Biochemist: The site mixes exposed aromatic rings with acids, amides and bare backbone, so a binder must cover greasy surface without stranding polar groups. Our target is the catalytic domain of a cyanobacterial family 19 glycoside hydrolase, and the binder is a nanobody, numbered sequentially.

Target: MARLERFAPHINATLTEFEINTPLRRAHFLAQLAHESGEFNYVEEIASGAAYEGRTDLGNTQPGDGRRFKGRGLIQITGYFNYRACGDALGIDLVQQPHLLSRDDLACRSAGWFWDWQQINRAADADDVEWVTYVINGGYNGFRDRVTKLAAAKAAFGLA

Starting nanobody: QVQLQESGGGVVGPGGSLRLACAFSGRPFRNYIMAWFRQTPGEERDFVAAILASGSVTSYGDFVEGRFTITRDNAKNTVNLQMNFLKPEDTADYYCAAVEGSVKGGGFDYWGQGTQVTVSS

Structural biologist: All structures and binding effects here are computed estimates, not measurements. Initially, the nanobody's I33, A50, L52 and S59 surround target F81, while its CDR3 loop hydrogen-bonds through its backbone to target D57, T78 and N82.

Biochemist: Is the variant with N31→S, S59→G and V103→S a tighter or looser binder?

Structural biologist: Looser, by prediction. Originally N31 rests against target Q118, S59 against F81, and V103 against I75 and F114. The variant cannot be placed reliably. Losing valine's hydrophobic contact could matter, but no single substitution can be blamed.

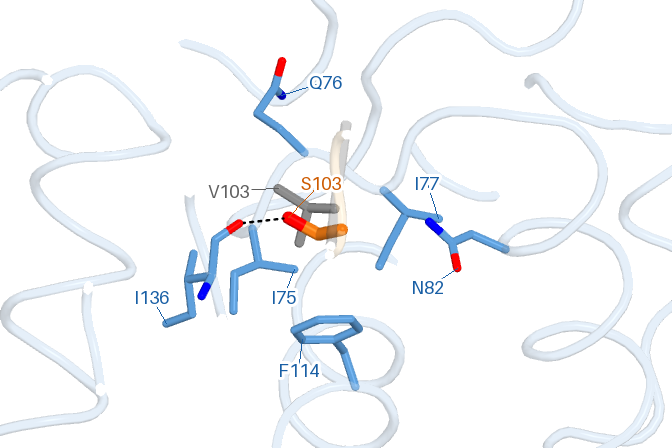
V103→S near target I75 and F114, with the old side chain gray, the new one orange and target residues blue, as in all close-ups. In every panel, a dashed line is a polar contact in that particular model; the text goes by what most predictions agree on, which may be fewer bonds.

Biochemist: How would you describe the impact of V57→Y?

Structural biologist: Strongly negative, most likely. This CDR2 valine lies against target R84. Tyrosine may be too bulky there, though no trustworthy complex emerges to show it.

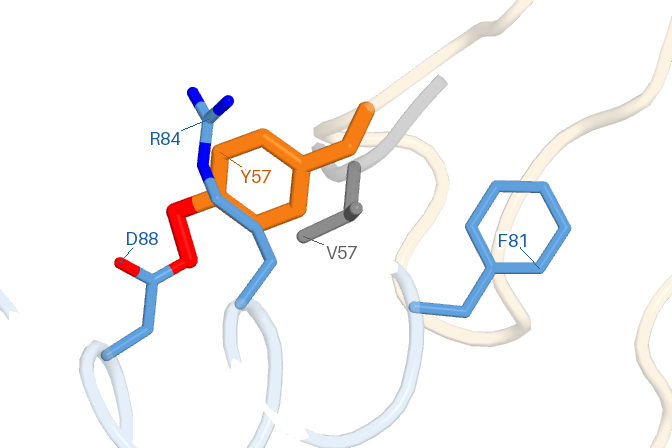
V57→Y beside target F81, R84 and D88.

Biochemist: What is the binding outcome of L52→P, S59→G and S102→M?

Structural biologist: A large predicted reduction. L52 and S59 help cover target F81, and the S102 backbone bonds to N82. Proline might distort CDR2, but the variant's position is uncertain and the three effects cannot be separated.

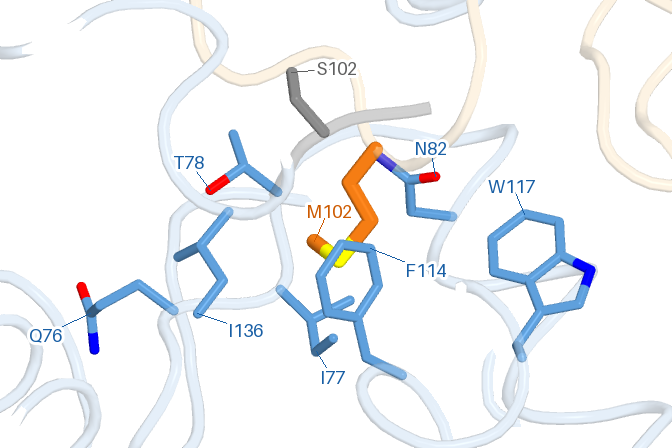
S102→M near target N82, F114 and W117.

Biochemist: Would you estimate that G105→L improves, impairs or maintains binding?

Structural biologist: It likely impairs it severely. This CDR3 glycine only grazes target R55, D57 and L58, and leucine yields no dependable binding arrangement. The loop may need glycine's small size or backbone freedom.

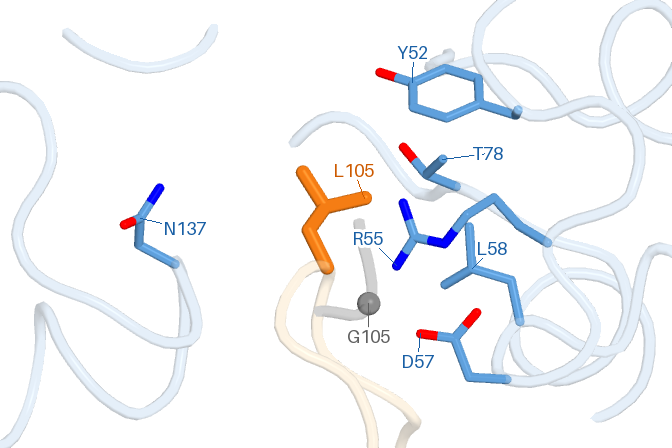
G105→L beside target R55, D57 and L58.

Biochemist: Is G106→R likely to hurt the interaction?

Structural biologist: No, it is predicted to help. Arginine keeps glycine's backbone bond to target D57, adds hydrogen bonds to the backbone of Y134 and V135, and lies against Y134 and G138. Its long side chain seems well suited to reaching carbonyl oxygens. This becomes the best design so far.

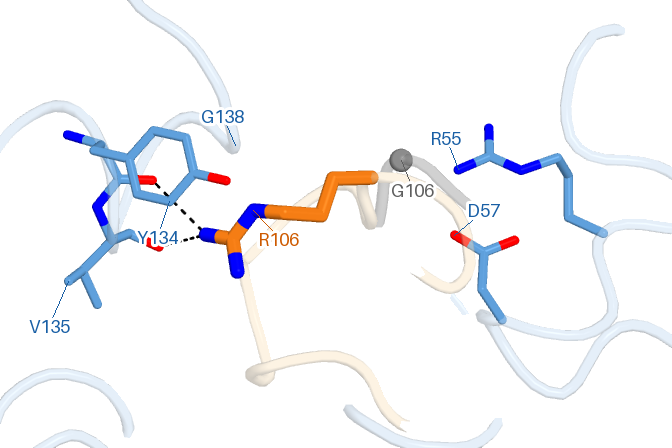
G106→R with target D57, Y134, V135 and G138.

Biochemist: True or false: adding E100→R boosts affinity.

Structural biologist: True, predicted affinity rises sharply. The CDR3 glutamate hardly reaches target Q118 and V135. Arginine bonds to both the side chain and backbone of Q118 and leans on V135, presumably because it is longer and donates hydrogen bonds. Binder N31 also gains bonds to W117 and Q119, and binder A53 meets W117. The best design so far now carries both arginines.

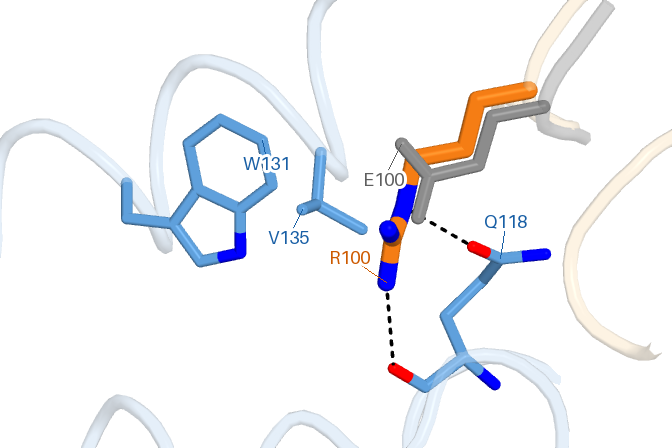
E100→R with target Q118, W131 and V135.

Biochemist: Against that design, is G105→A tighter or looser?

Structural biologist: Looser, in the model. Alanine gains a backbone bond to target R55 and contact with D57, but neighboring R106 loses its hold on Y134 and V135. Even a methyl group seems to disturb this stretch, consistent with the leucine result. Glycine stays.

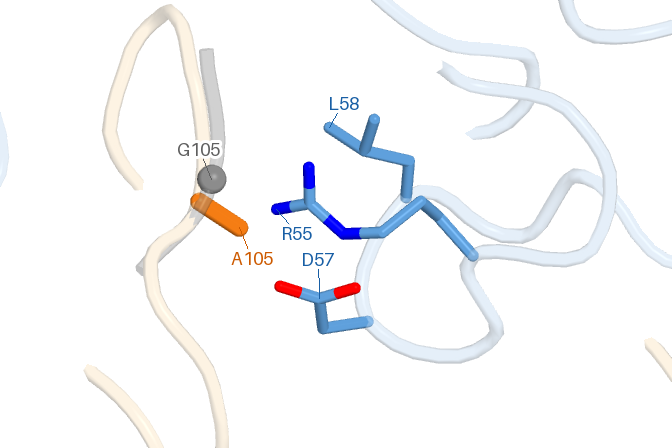
G105→A beside target R55, D57 and L58.

Biochemist: What impact would G101→K have?

Structural biologist: Negligible, most likely. Lysine settles against target W117 and Q118, which glycine only skims. Binder R30 and R106 gain hydrogen bonds, but backbone-mediated bonds from R30 and N31 to that patch disappear. Gains and losses may cancel, and lysine is not kept.

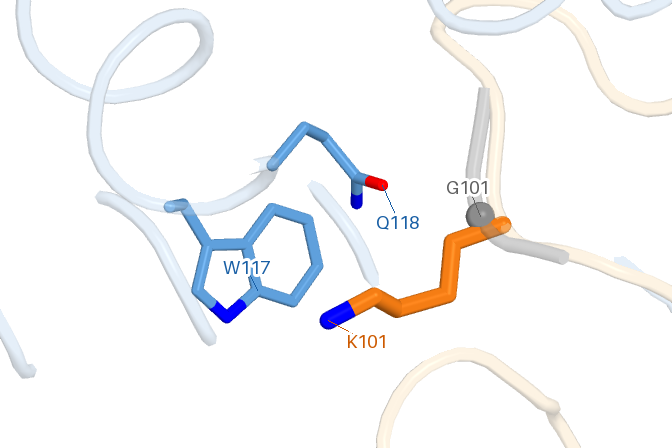
G101→K beside target W117 and Q118.

Biochemist: What happens to binding with R106→E?

Structural biologist: A predicted reduction. The backbone bond to target D57 survives, but the contacts with Y134, V135 and G138 vanish. A carboxylate cannot donate hydrogen bonds to carbonyls and may be repelled by D57, so arginine remains.

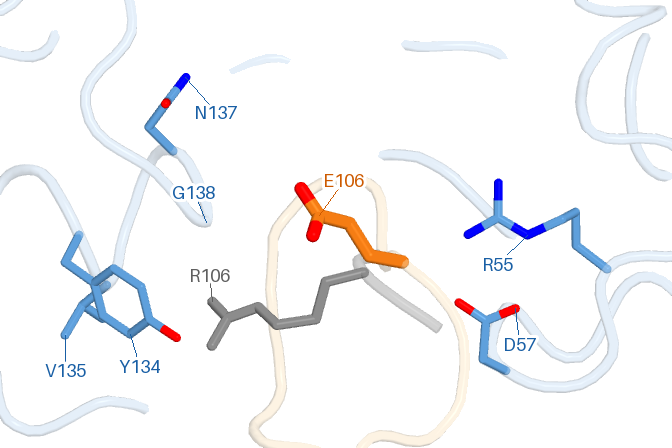
R106→E with target D57, Y134, V135 and G138.

Biochemist: Do V103→P, R106→Q and F108→Y together improve, impair or maintain binding?

Structural biologist: They likely maintain it. Proline preserves valine's contacts with target I75, F114 and I136 and most of its backbone bonding. Tyrosine rests on D57 as phenylalanine does. Glutamine keeps only the backbone bond to D57, while binder R100 and K104 pick up contacts elsewhere. Those may compensate, but the contacts do not settle why losing arginine is tolerated. None is retained.

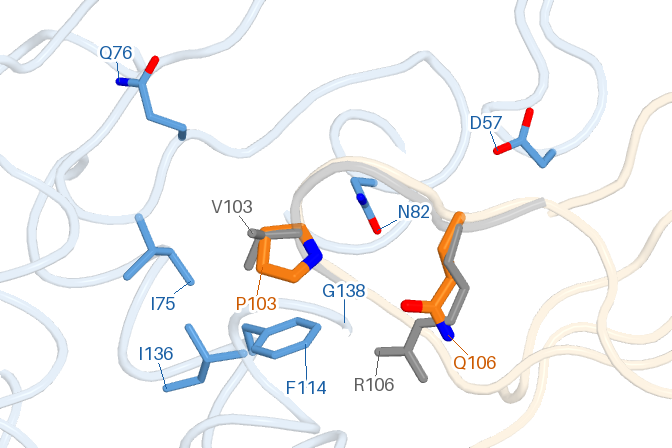
V103→P and R106→Q with target D57, I75, F114 and I136.

Biochemist: Would L52→M, G101→A and K104→D harm the interaction?

Structural biologist: Yes, they likely do. Methionine extends leucine's F81 contact to target N82, A85 and W117, and alanine reaches W117. However, aspartate merely touches T78, giving up lysine's salt bridge to E45 and bonds to Y52 and R55. Binder R30 and N31 lose bonds too. Charge reversal near a target acid is a plausible culprit, though it is not isolated.

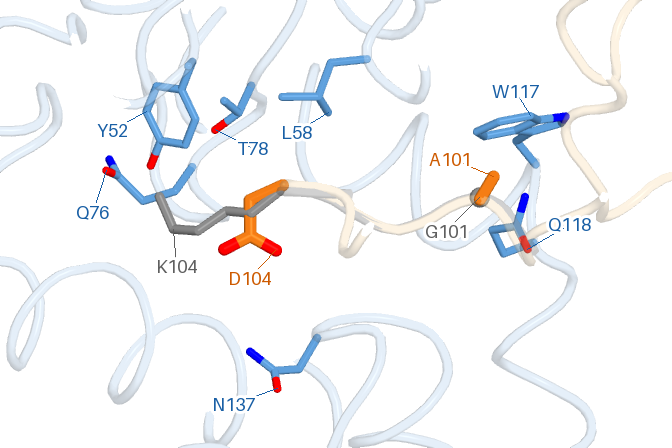
K104→D and G101→A with target Y52, T78 and W117.

Biochemist: True or false: I33→Y strengthens binding.

Structural biologist: False; predicted affinity falls. This CDR1 isoleucine sits on target F81. Tyrosine keeps that contact, reaches W117 and bonds to N82, but binder V57 loses touch with F81. The larger ring may disrupt the fit around F81, and isoleucine stays.

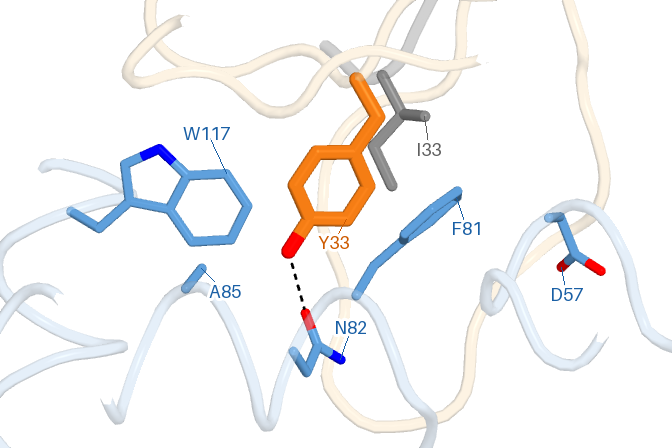
I33→Y with target F81, N82 and W117.

Biochemist: Is the variant with V57→I, G101→M and K104→R tighter or looser?

Structural biologist: Tighter, according to the prediction. Isoleucine adds target A85 to valine's contacts with F81 and R84, and methionine lies against W117. Arginine trades lysine's partners for a salt bridge to E36 and contact with Q76. Hydrogen bonds from binder R30 and N31 also rearrange. Credit cannot be divided, and all three enter the best design so far.

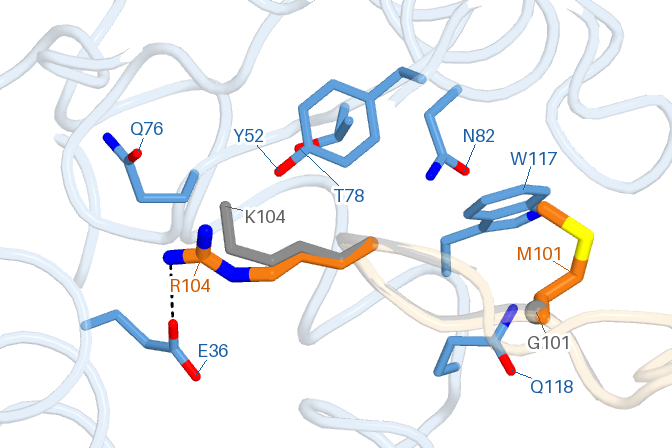
K104→R and G101→M with target E36, Q76 and W117.

Biochemist: How would you rate the impact of S102→T?

Structural biologist: Probably negligible. Threonine keeps serine's backbone bond to target N82 and adds contact with V135 and G138, while binder V103 loses a backbone bond to T78. That looks like an even trade, and serine stays.

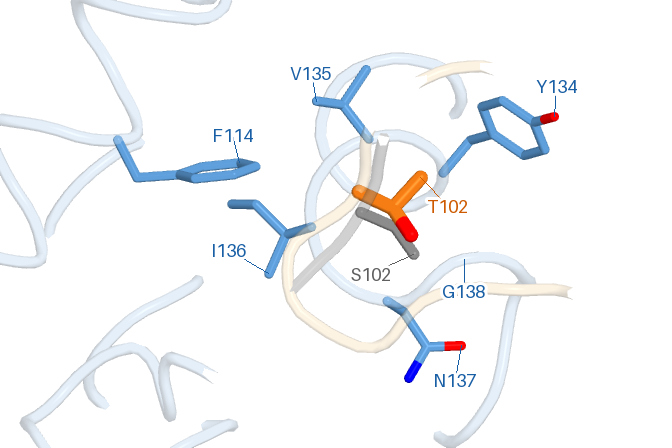
S102→T near target V135 and G138.

Biochemist: What is the outcome of I33→Y in this newer background?

Structural biologist: A large predicted reduction. Tyrosine again keeps isoleucine's contact with target F81 and bonds to N82, while binder N31 loses its bond to Q118. Crowding remains plausible, although the contacts hardly explain so large a drop.

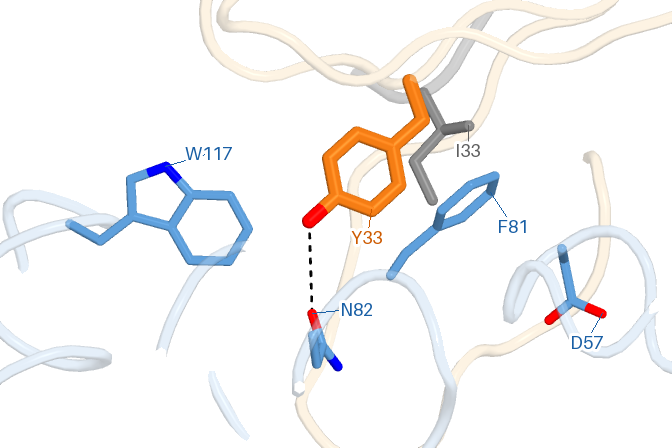
I33→Y with target D57, F81, N82 and W117.

Biochemist: Does F108→Y alone improve, impair or maintain binding?

Structural biologist: It likely maintains it. Either CDR3 ring rests on target T56 and D57. The hydroxyl allows a bond to the T56 backbone, which may simply replace one to water. Phenylalanine stays.

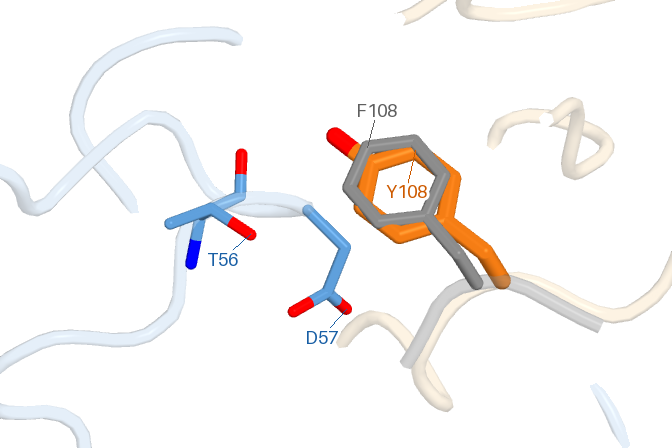
F108→Y beside target T56 and D57.

Biochemist: Which design is best overall?

Structural biologist: The one carrying V57→I, E100→R, G101→M, K104→R and G106→R. It has a confidently modelled interface and is predicted to bind far better than the starting nanobody.

Final nanobody: QVQLQESGGGVVGPGGSLRLACAFSGRPFRNYIMAWFRQTPGEERDFVAAILASGSITSYGDFVEGRFTITRDNAKNTVNLQMNFLKPEDTADYYCAAVRMSVRGRGFDYWGQGTQVTVSS

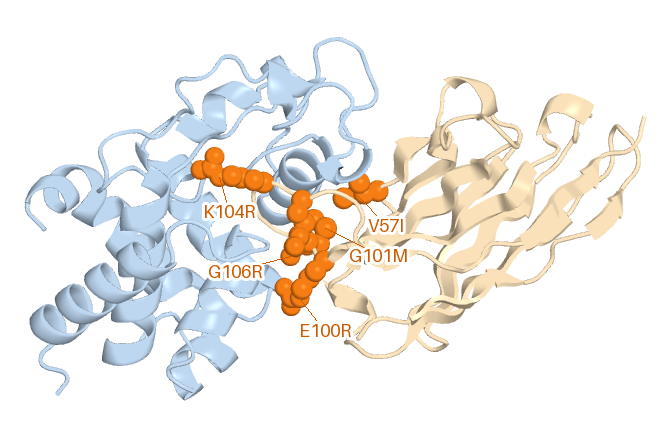
The final complex, with the target pale blue, the binder pale orange and side chains that differ from the start as orange spheres.

Biochemist: So what does this target want from a binder?

Structural biologist: The predictions favor covering target F81 with modest side chains at binder positions 33, 50, 52, 57 and 59, and placing a compact hydrophobic residue at 103 against I75, F114 and I136. The CDR3 backbone should keep its bonds to D57, T78 and N82, with an aromatic ring at 108 over T56 and D57.

The clearest predicted gains come from arginine at 100, reaching target Q118, and at 106, reaching the backbone from Y134 to G138. A positive charge at 104, near E36 or E45, and methionine at 101, against W117, also appear suitable, though that evidence comes from combined substitutions.

The predictions argue against tyrosine at 33 or 57, enlarging G105, and acids at 100, 106 and possibly 104. Extra contacts alone are a poor guide, since they often come with losses elsewhere in the interface.